User: The target is the bacillithiol system redox-active protein YtxJ from Gracilimonas: MNFFKTLGNIFSNQGREEELTSSESGWNRVSSEKEVDEIILSSNHKTQVLYKHSTRCATSFFALQNLKSISEEKIKKTDFYLIDVIGQRNIAGYISQQLHVRHESPQVLILRDGKVVWHGSHHMVQTDNVVRYL

The starting nanobody, numbered sequentially along its chain, is: QVQLQESGGGLVQAGGSLRLSCAASGNILSGNSMGWYRQAPGKEREFVAAIFRDGSSSYADSVKGRFTISRDNAKNTVYLQMNSLKPEDTAVYYCASLGRRYWGQGTQVTVSS

Predicted complex (target, then binder):
């Protein structure tokens, strides 16, 4: 429920977006390598989206704005996770190691059935690309 | 290029037990949480059990109470102890890291009624 309302708030509070909790923003935070493993396991039951972003809000703001076009039905069937590549470098690296996808930022990885079904970085981080794999 | 090798499969009667082994090369076990998956004829591969790097484990509902996953880091091996086997457990069993960066070629388990 909370993650559905936060996309609009992120847009209007661009300067504070970095300080929002994952529950307030509609995105889950990842705080440990074990949580990464649990996300990978959960992808056997529900699509998991990992978003690696910079703490420099301009890039994150652009990528998050593009998610507004994702339908509510697809959002309810998907878990979204946010990784701060500056503050959580060890977690960003762990994801790359476990999933065998070169670390880049911004980067989205979509997981289903324990594997990466799509990933995209930089200009590929756009809602149209992500929605195709939800 | 075999980085994970399963063994211990075979033919067993319903109610019986079997222990699968997954021998890993290098640092695969120390660096990864591991799992067992299975694929029955005509079906998609499904999750069976996982053992996390901290030693905790998780199981599919269909095998809870009957299967036990474990690891021996000194032998670089992951095990799946399968008890009270049923014909529906018949499948090729695969060892893999949870992200499927590493996965094996599988071992056949056949449970006769």
């Amino acid at each position: 429920m909370n993650f559905f309302k936060t996309l609009g708030n992120i847009f209007s509070n661009q300067g504070r977006e970095e300080e929002l909790t994952s529950s307030e923003s509609g995105w889950n935070r990842v705080s440990s390598e074990k949580e990464v493993d649990e996300i990978i396991l959960s992808s056997n039951h529900k699509t998991q989206v990992l978003y690696k972003h910079s703490t420099r809000c301009a890039t994150s703001f652009f990528a998050l704005q593009n998610l507004k076009s994702i339908s509510e039905e697809k959002i309810k069937k998907t878990d979204f996770y946010l990784i701060d590549v500056i503050g959580q470098r060890n977690i960003a690296g762990y994801i790359s190691q476990q999933l065998h996808v070169r670390h880049e930022s911004p980067q989205v990885l979509i997981l289903r059935d324990g594997k990466v079904v799509w990933h995209g970085s930089h200009h590929m981080v756009q809602t149209d690309n992500v929605v195709r794999y939800l | 290029q075999v980085q994970l090798q399963e063994s211990g499969g075979g033919l067993v009667q319903a109610g019986g037990s079997l222990r699968l082994s997954c021998a890993a090369s290098g640092n695969i076990l120390s660096g990864n949480s591991m799992g067992w998956y299975r694929q029955a004829p005509g079906k998609e591969r499904e999750f069976v059990a996982a053992i996390f790097r901290d030693g905790s484990s998780s199981y599919a509902d269909s095998v809870k109470g009957r299967f036990t996953i474990s690891r021996d880091n000194a032998k670089n091996t992951v095990y799946l102890q399968m008890n009270s086997l049923k014909p529906e457990d018949t499948a090729v069993y695969y060892c893999a890291s949870l992200g499927r960066r590493y996965w094996g070629q599988g071992t056949q388990v056949t449970v006769s009624s």

Advisor: All structures and binding effects here come from a prediction model, not from laboratory measurement.

User: What do the binder swaps Phe52Asn and Arg53Tyr do?

Advisor: This mutant is a much poorer predicted binder. In the parent's CDR2, Phe52 rests against target Asp37, Glu38 and Leu41, while Arg53 forms a salt bridge with target Glu33 and touches Tyr94. The mutant has no reliable pose, so either loss could be responsible.

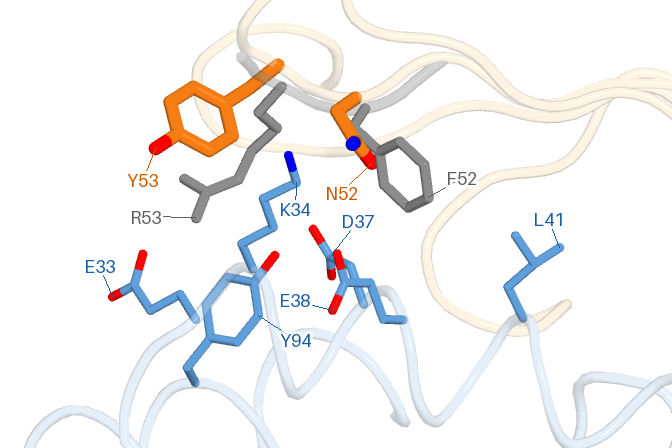
Phe52Asn and Arg53Tyr are overlaid on the parent's pose, with old side chains gray, new ones orange, and target residues including Glu33, Leu41 and Tyr94 blue. These views use one predicted model apiece and draw its polar contacts as dashes; only those that persist from model to model count as bonds in the text.

User: What about Asn32Tyr with Ser58Trp?

Advisor: Predicted binding is stronger, and this becomes the parent. In CDR1, Tyr32 trades asparagine's hydrogen bond to target Gln98 for packing against Gln97 and Gln98. In CDR2, Trp58 lies against target Leu41, which serine only grazes, and binder Leu98 gains contact with target Ile40. The larger side chains plausibly bury more surface, though neither is tested alone.

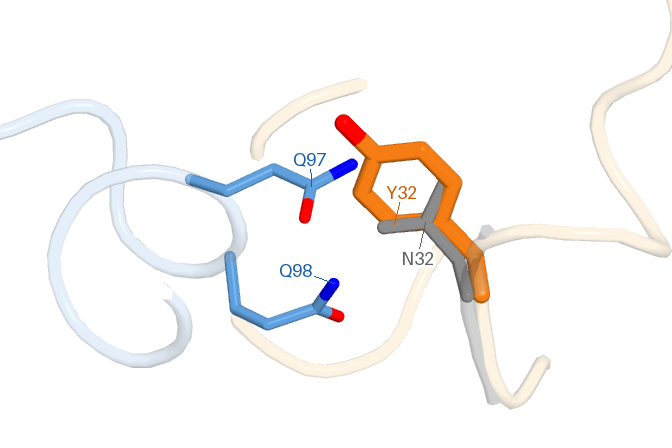
Asn32Tyr appears beside target Gln97 and Gln98.

User: And Tyr32Asn with Arg100Gly?

Advisor: The pair is predicted to weaken binding greatly. It removes the new tyrosine and CDR3's Arg100, which hydrogen-bonds to the target's Asp113 backbone and touches Gly114. No dependable pose emerges. Since the starting design docks with Asn32, the flexible glycine is the likelier cause.

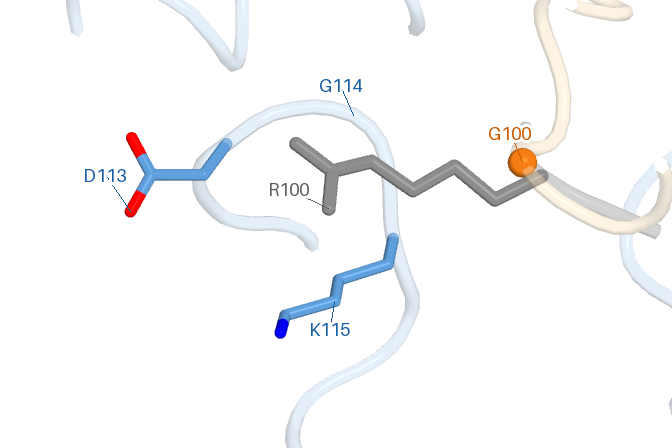
Arg100Gly is shown with target Asp113, Gly114 and Lys115.

User: How do Ser33Tyr and Leu98Phe fare?

Advisor: By the model, this mutant is far less likely to bind. The parent's Ser33 hydrogen-bonds to target Asp37, and its Leu98 fits against target Asp37 and Ile40. Aromatic rings may crowd that helix, but there is no trustworthy pose to confirm it.

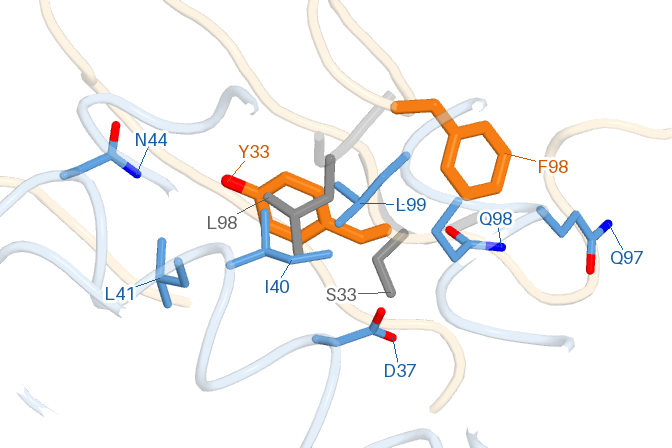
Leu98Phe and Ser33Tyr are laid onto the parent's pose near target Asp37, Ile40 and Gln98.

User: What happens with Gly31Thr, Trp58Asp and Arg101Ile?

Advisor: The mutant is a better predicted binder, and all three swaps carry forward. Binder Ile101 gives up arginine's hydrogen bond to the target's Gln97 backbone, but keeps contact with His100 and adds Leu99, a suitable hydrophobic partner. Thr31 retains the backbone hydrogen bond to target Gln98, and Asp58 still meets target Leu41, so tryptophan seems dispensable. Binder Tyr32 and Ser56 gain hydrogen bonds to target His100 and Lys34 respectively, while binder Leu98 leaves target Asp37 and Ile40. No single swap can take the credit.

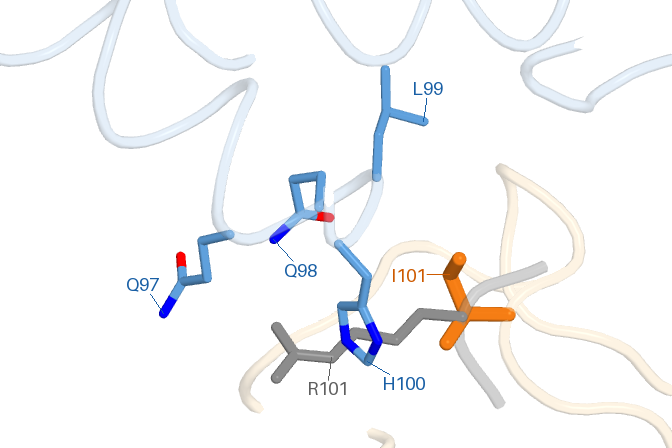
Arg101Ile is drawn with target Gln97, Gln98, Leu99 and His100.

User: What about Ser33Thr, Arg53Lys and Asp54Asn?

Advisor: Predicted binding is much weaker. In the parent, Ser33 hydrogen-bonds to target Asp37, while Arg53 and Asp54 form salt bridges with target Glu33 and Lys34. An added methyl, shorter reach or lost charge could disturb these pairings, but the model cannot place the mutant reliably.

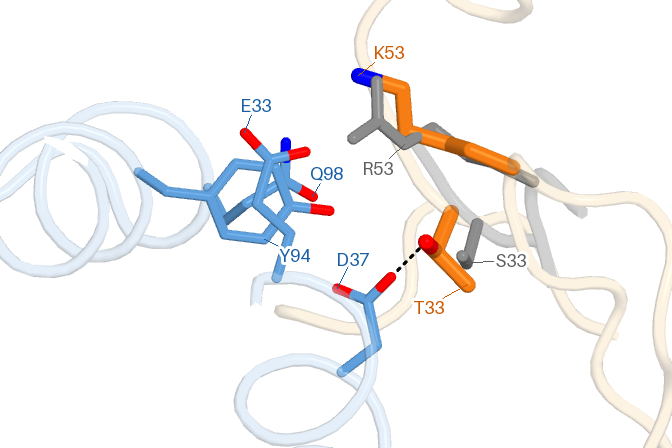
Ser33Thr and Arg53Lys appear with target Glu33, Asp37, Tyr94 and Gln98.

User: And Tyr32His, Ser56Asp and Leu98Tyr?

Advisor: These are predicted to weaken binding sharply, leaving no convincing pose. His32 may not reproduce tyrosine's contacts with target Gln98 and His100. Asp56 replaces a serine hydrogen-bonded to target Lys34, and Tyr98 adds bulk where this parent's leucine meets target Leu41. Their effects cannot be separated.

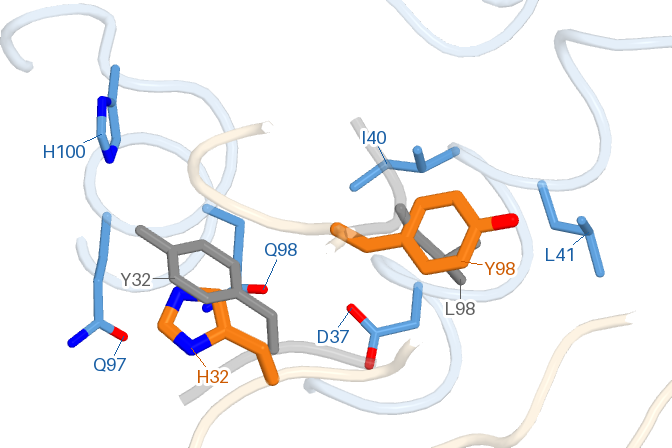
Leu98Tyr and Tyr32His are overlaid on the parent's pose near target Leu41, Gln98 and His100.

User: What do Ala50Val and Ile101Arg do?

Advisor: They give a far poorer predicted binder with no settled pose. Binder Ala50 sits against target Leu41, and Ile101 against target Leu99 and His100. Earlier parents dock with Arg101, so crowding by valine is a reasonable suspicion, perhaps compounded by losing isoleucine's packing.

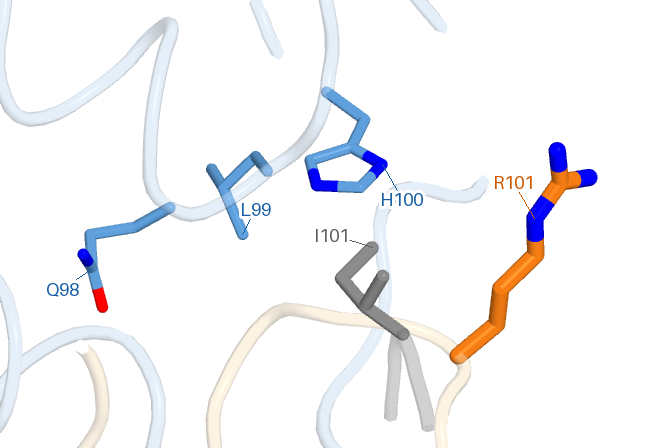
Ile101Arg is laid onto the parent's pose beside target Gln98, Leu99 and His100.

User: How about Leu29Ile with Arg100Gln?

Advisor: This pair is predicted to strengthen binding, making a new parent. Binder Gln100 keeps the contacts with target Asp113 and Gly114 without holding a positive charge near Lys115, which plausibly relieves repulsion. Binder residue 29 makes no steady contact either way, though an indirect effect is possible. Binder Ser33 gains hydrogen bonds to target Tyr94 and Gln98, while binder Phe47, Arg53 and Asp54 each lose a contact.

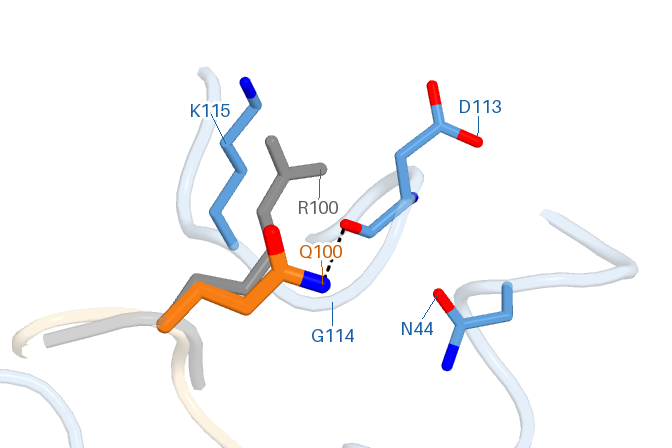
Arg100Gln is shown with target Asn44, Asp113, Gly114 and Lys115.

User: What comes of Tyr32Leu, Leu98Trp and Gly99Phe?

Advisor: The model makes this mutant much less likely to bind, and its placement is uncertain. Leu32 cannot form tyrosine's hydrogen bond to target His100. Binder Leu98 touches target Asp37, and Gly99 skims target Ile40, Leu99 and Gly114, so two large rings may not fit.

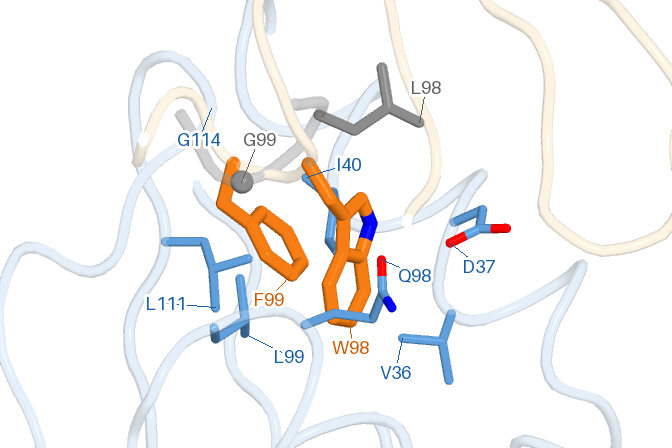
Leu98Trp and Gly99Phe are overlaid on the parent's pose near target Asp37, Ile40 and Leu99.

User: And Phe52Tyr with Ser56Leu?

Advisor: Predicted binding is far weaker. Binder Phe52 spans target Lys34, Asp37, Glu38 and Leu41, whereas tyrosine keeps only Asp37 and Leu41. Binder Ser33 also loses its hydrogen bond to target Tyr94. Residue 56 only brushes target Lys34 in either form, suggesting that the added hydroxyl on the ring is the problem.

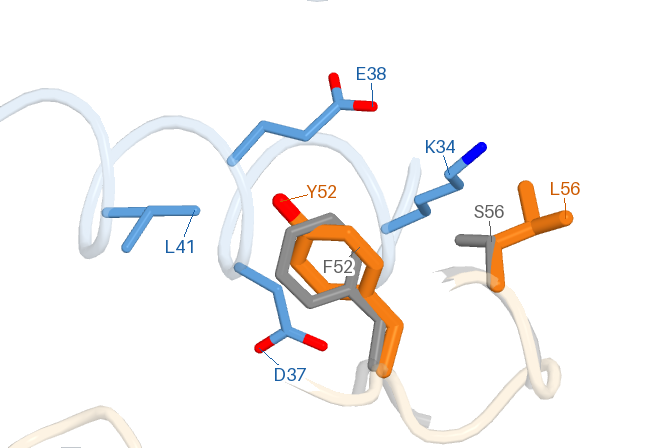
Phe52Tyr and Ser56Leu appear near target Lys34, Asp37, Glu38 and Leu41, with the parent laid onto the mutant's pose.

User: What about Phe52Leu, Arg53Pro and Ile101Val?

Advisor: This is a much poorer predicted binder. Leu52 reaches only target Asp37, and Pro53 loses arginine's current contacts with target Tyr94 and Gln97. Val101 still meets target Leu99 and His100, so the damage probably lies in CDR2. New CDR3 contacts with target Ile40, Lys115 and His100 do not compensate.

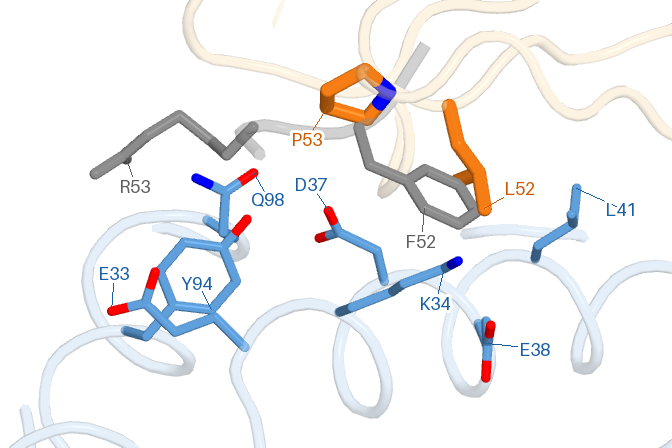
Phe52Leu and Arg53Pro are drawn with target residues including Asp37, Leu41 and Tyr94.

User: How do Ser56Leu, Gln100Lys and Tyr102Met fare?

Advisor: Together they are predicted to weaken binding greatly. Lys100 restores positive charge near target Lys115, Met102 removes a ring lying against target His100, and Leu56 enlarges a marginal residue. Earlier parents tolerate Arg100, so charge alone seems insufficient, and without a reliable pose the cause stays open.

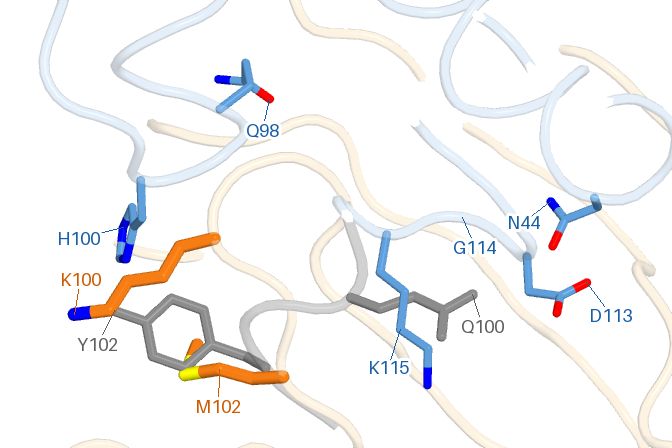
Gln100Lys and Tyr102Met are laid onto the parent's pose near target His100, Asp113 and Lys115.

User: And Ala50Arg, Leu98Phe and Ile101Arg?

Advisor: Binding is far less likely, by the model, which finds no firm pose. The swaps enlarge residues that meet target Leu41, Asp37 and Leu99 respectively. Crowding and charge beside hydrophobic surface are both plausible causes.

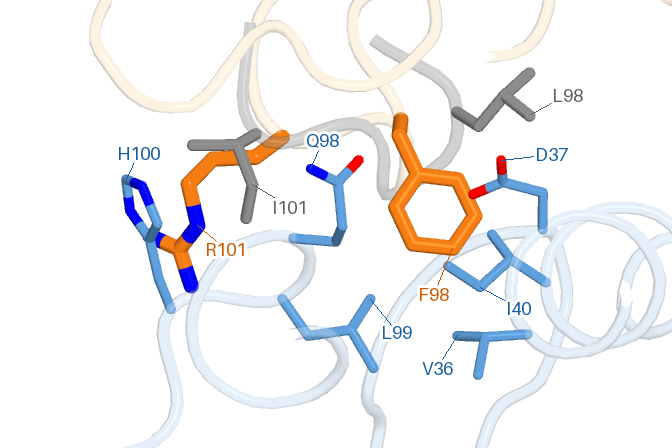
Ile101Arg and Leu98Phe are overlaid on the parent's pose near target Asp37, Ile40, Leu99 and His100.

User: What do Arg53Thr, Asp54Glu and Asp58Glu do?

Advisor: Predicted binding is stronger, and this mutant becomes the parent. Thr53 loses arginine's hydrogen bond to target Gln97, but stays against Tyr94 and hydrogen-bonds to it. The longer Glu54 reaches target Lys34, which aspartate only grazes. Glu58 keeps contact with target Leu41, despite the like charge of Glu38 nearby, and binder Leu98 regains target Ile40. A closer overall fit may explain the gain.

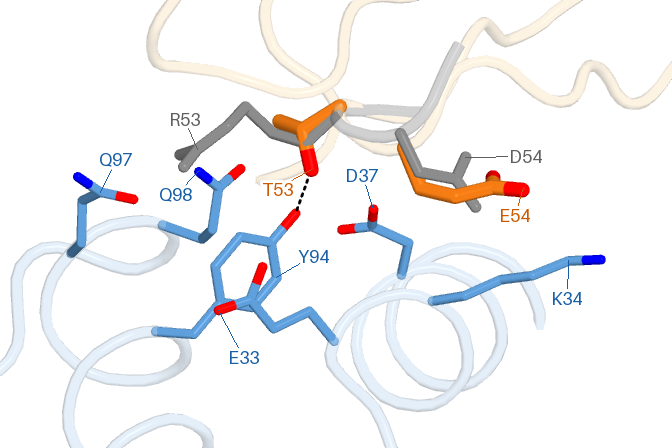
Arg53Thr and Asp54Glu appear with target residues including Lys34, Tyr94 and Gln97.

User: What about Thr53Ile, Leu98Arg and Gly99Arg?

Advisor: They make a far poorer predicted binder that cannot be placed with confidence. Ile53 lacks a hydroxyl to bond with target Tyr94, and the arginines probably force bulk and charge against target Ile40 and Leu99.

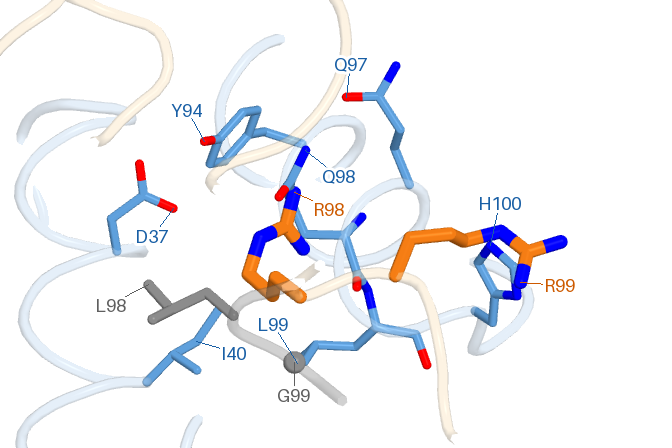
Leu98Arg and Gly99Arg are laid onto the parent's pose near target Asp37, Ile40 and Leu99.

User: And Phe52Tyr with Ile101Thr?

Advisor: The pair is predicted to weaken binding. Tyr52 keeps target Lys34, Asp37 and Glu38 but loses Leu41, while Thr101 keeps target His100 but loses Leu99. Each gives up a hydrophobic contact, so both may contribute.

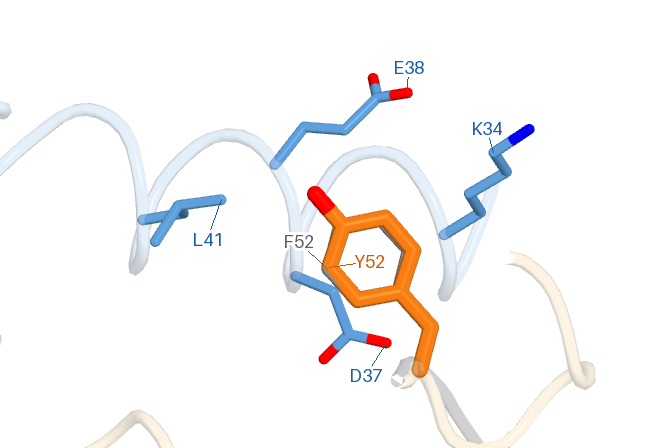
Phe52Tyr is shown with target Lys34, Asp37, Glu38 and Leu41.

User: What happens with Phe52Asn, Leu98Ile and Tyr102Asp?

Advisor: Predicted binding is much weaker, with no credible pose. Small polar residues replace the rings against target Leu41 and His100, and Ile98 changes the branching beside target Asp37 and Ile40. Lost packing is a likely explanation.

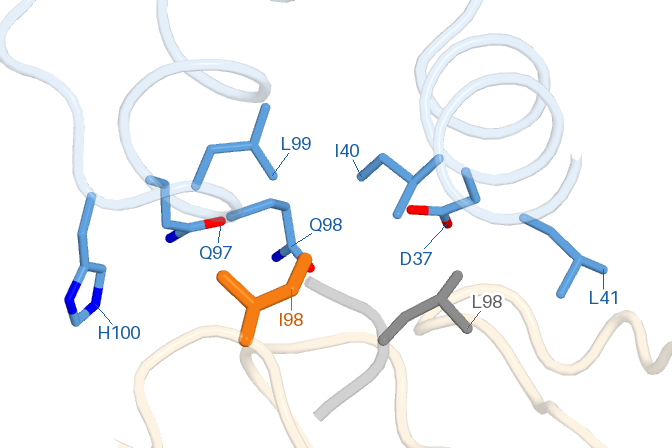
Leu98Ile is overlaid on the parent's pose near target Asp37, Ile40 and Leu41.

User: Which design is best overall?

Advisor: The parent carrying Leu29Ile, Gly31Thr, Asn32Tyr, Arg53Thr, Asp54Glu, Ser58Glu, Arg100Gln and Arg101Ile is a far better predicted binder than the start: QVQLQESGGGLVQAGGSLRLSCAASGNIISTYSMGWYRQAPGKEREFVAAIFTEGSSEYADSVKGRFTISRDNAKNTVYLQMNSLKPEDTAVYYCASLGQIYWGQGTQVTVSS

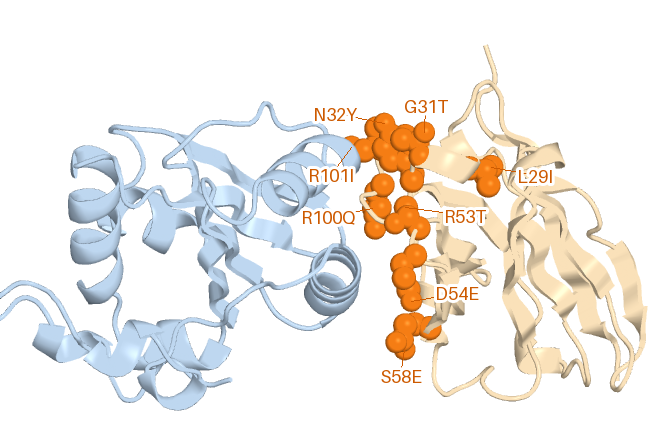
The whole final complex shows the target in pale blue and the binder in pale orange, with side chains changed from the start as orange spheres.

User: What does this target want from a binder?

Advisor: Along the target helix from Lys34 to Leu41, the predictions favor binder Phe52 for broad packing, leucine at 98, and a small Ser33 hydrogen-bonding to target Asp37, flanked by binder Phe47, Glu54 and Glu58. Across target Tyr94 to His100, they favor hydroxyl-bearing Thr53 and Tyr32, a backbone hydrogen bond from Thr31, hydrophobic Ile101 and aromatic Tyr102. Near target Lys115, they favor a neutral hydrogen-bond donor such as binder Gln100.

They disfavor replacing binder Phe52, even with tyrosine, and enlarging binder Ser33, Ala50, Leu98 or Gly99. Because every mutant combines swaps, each of these preferences remains an inference.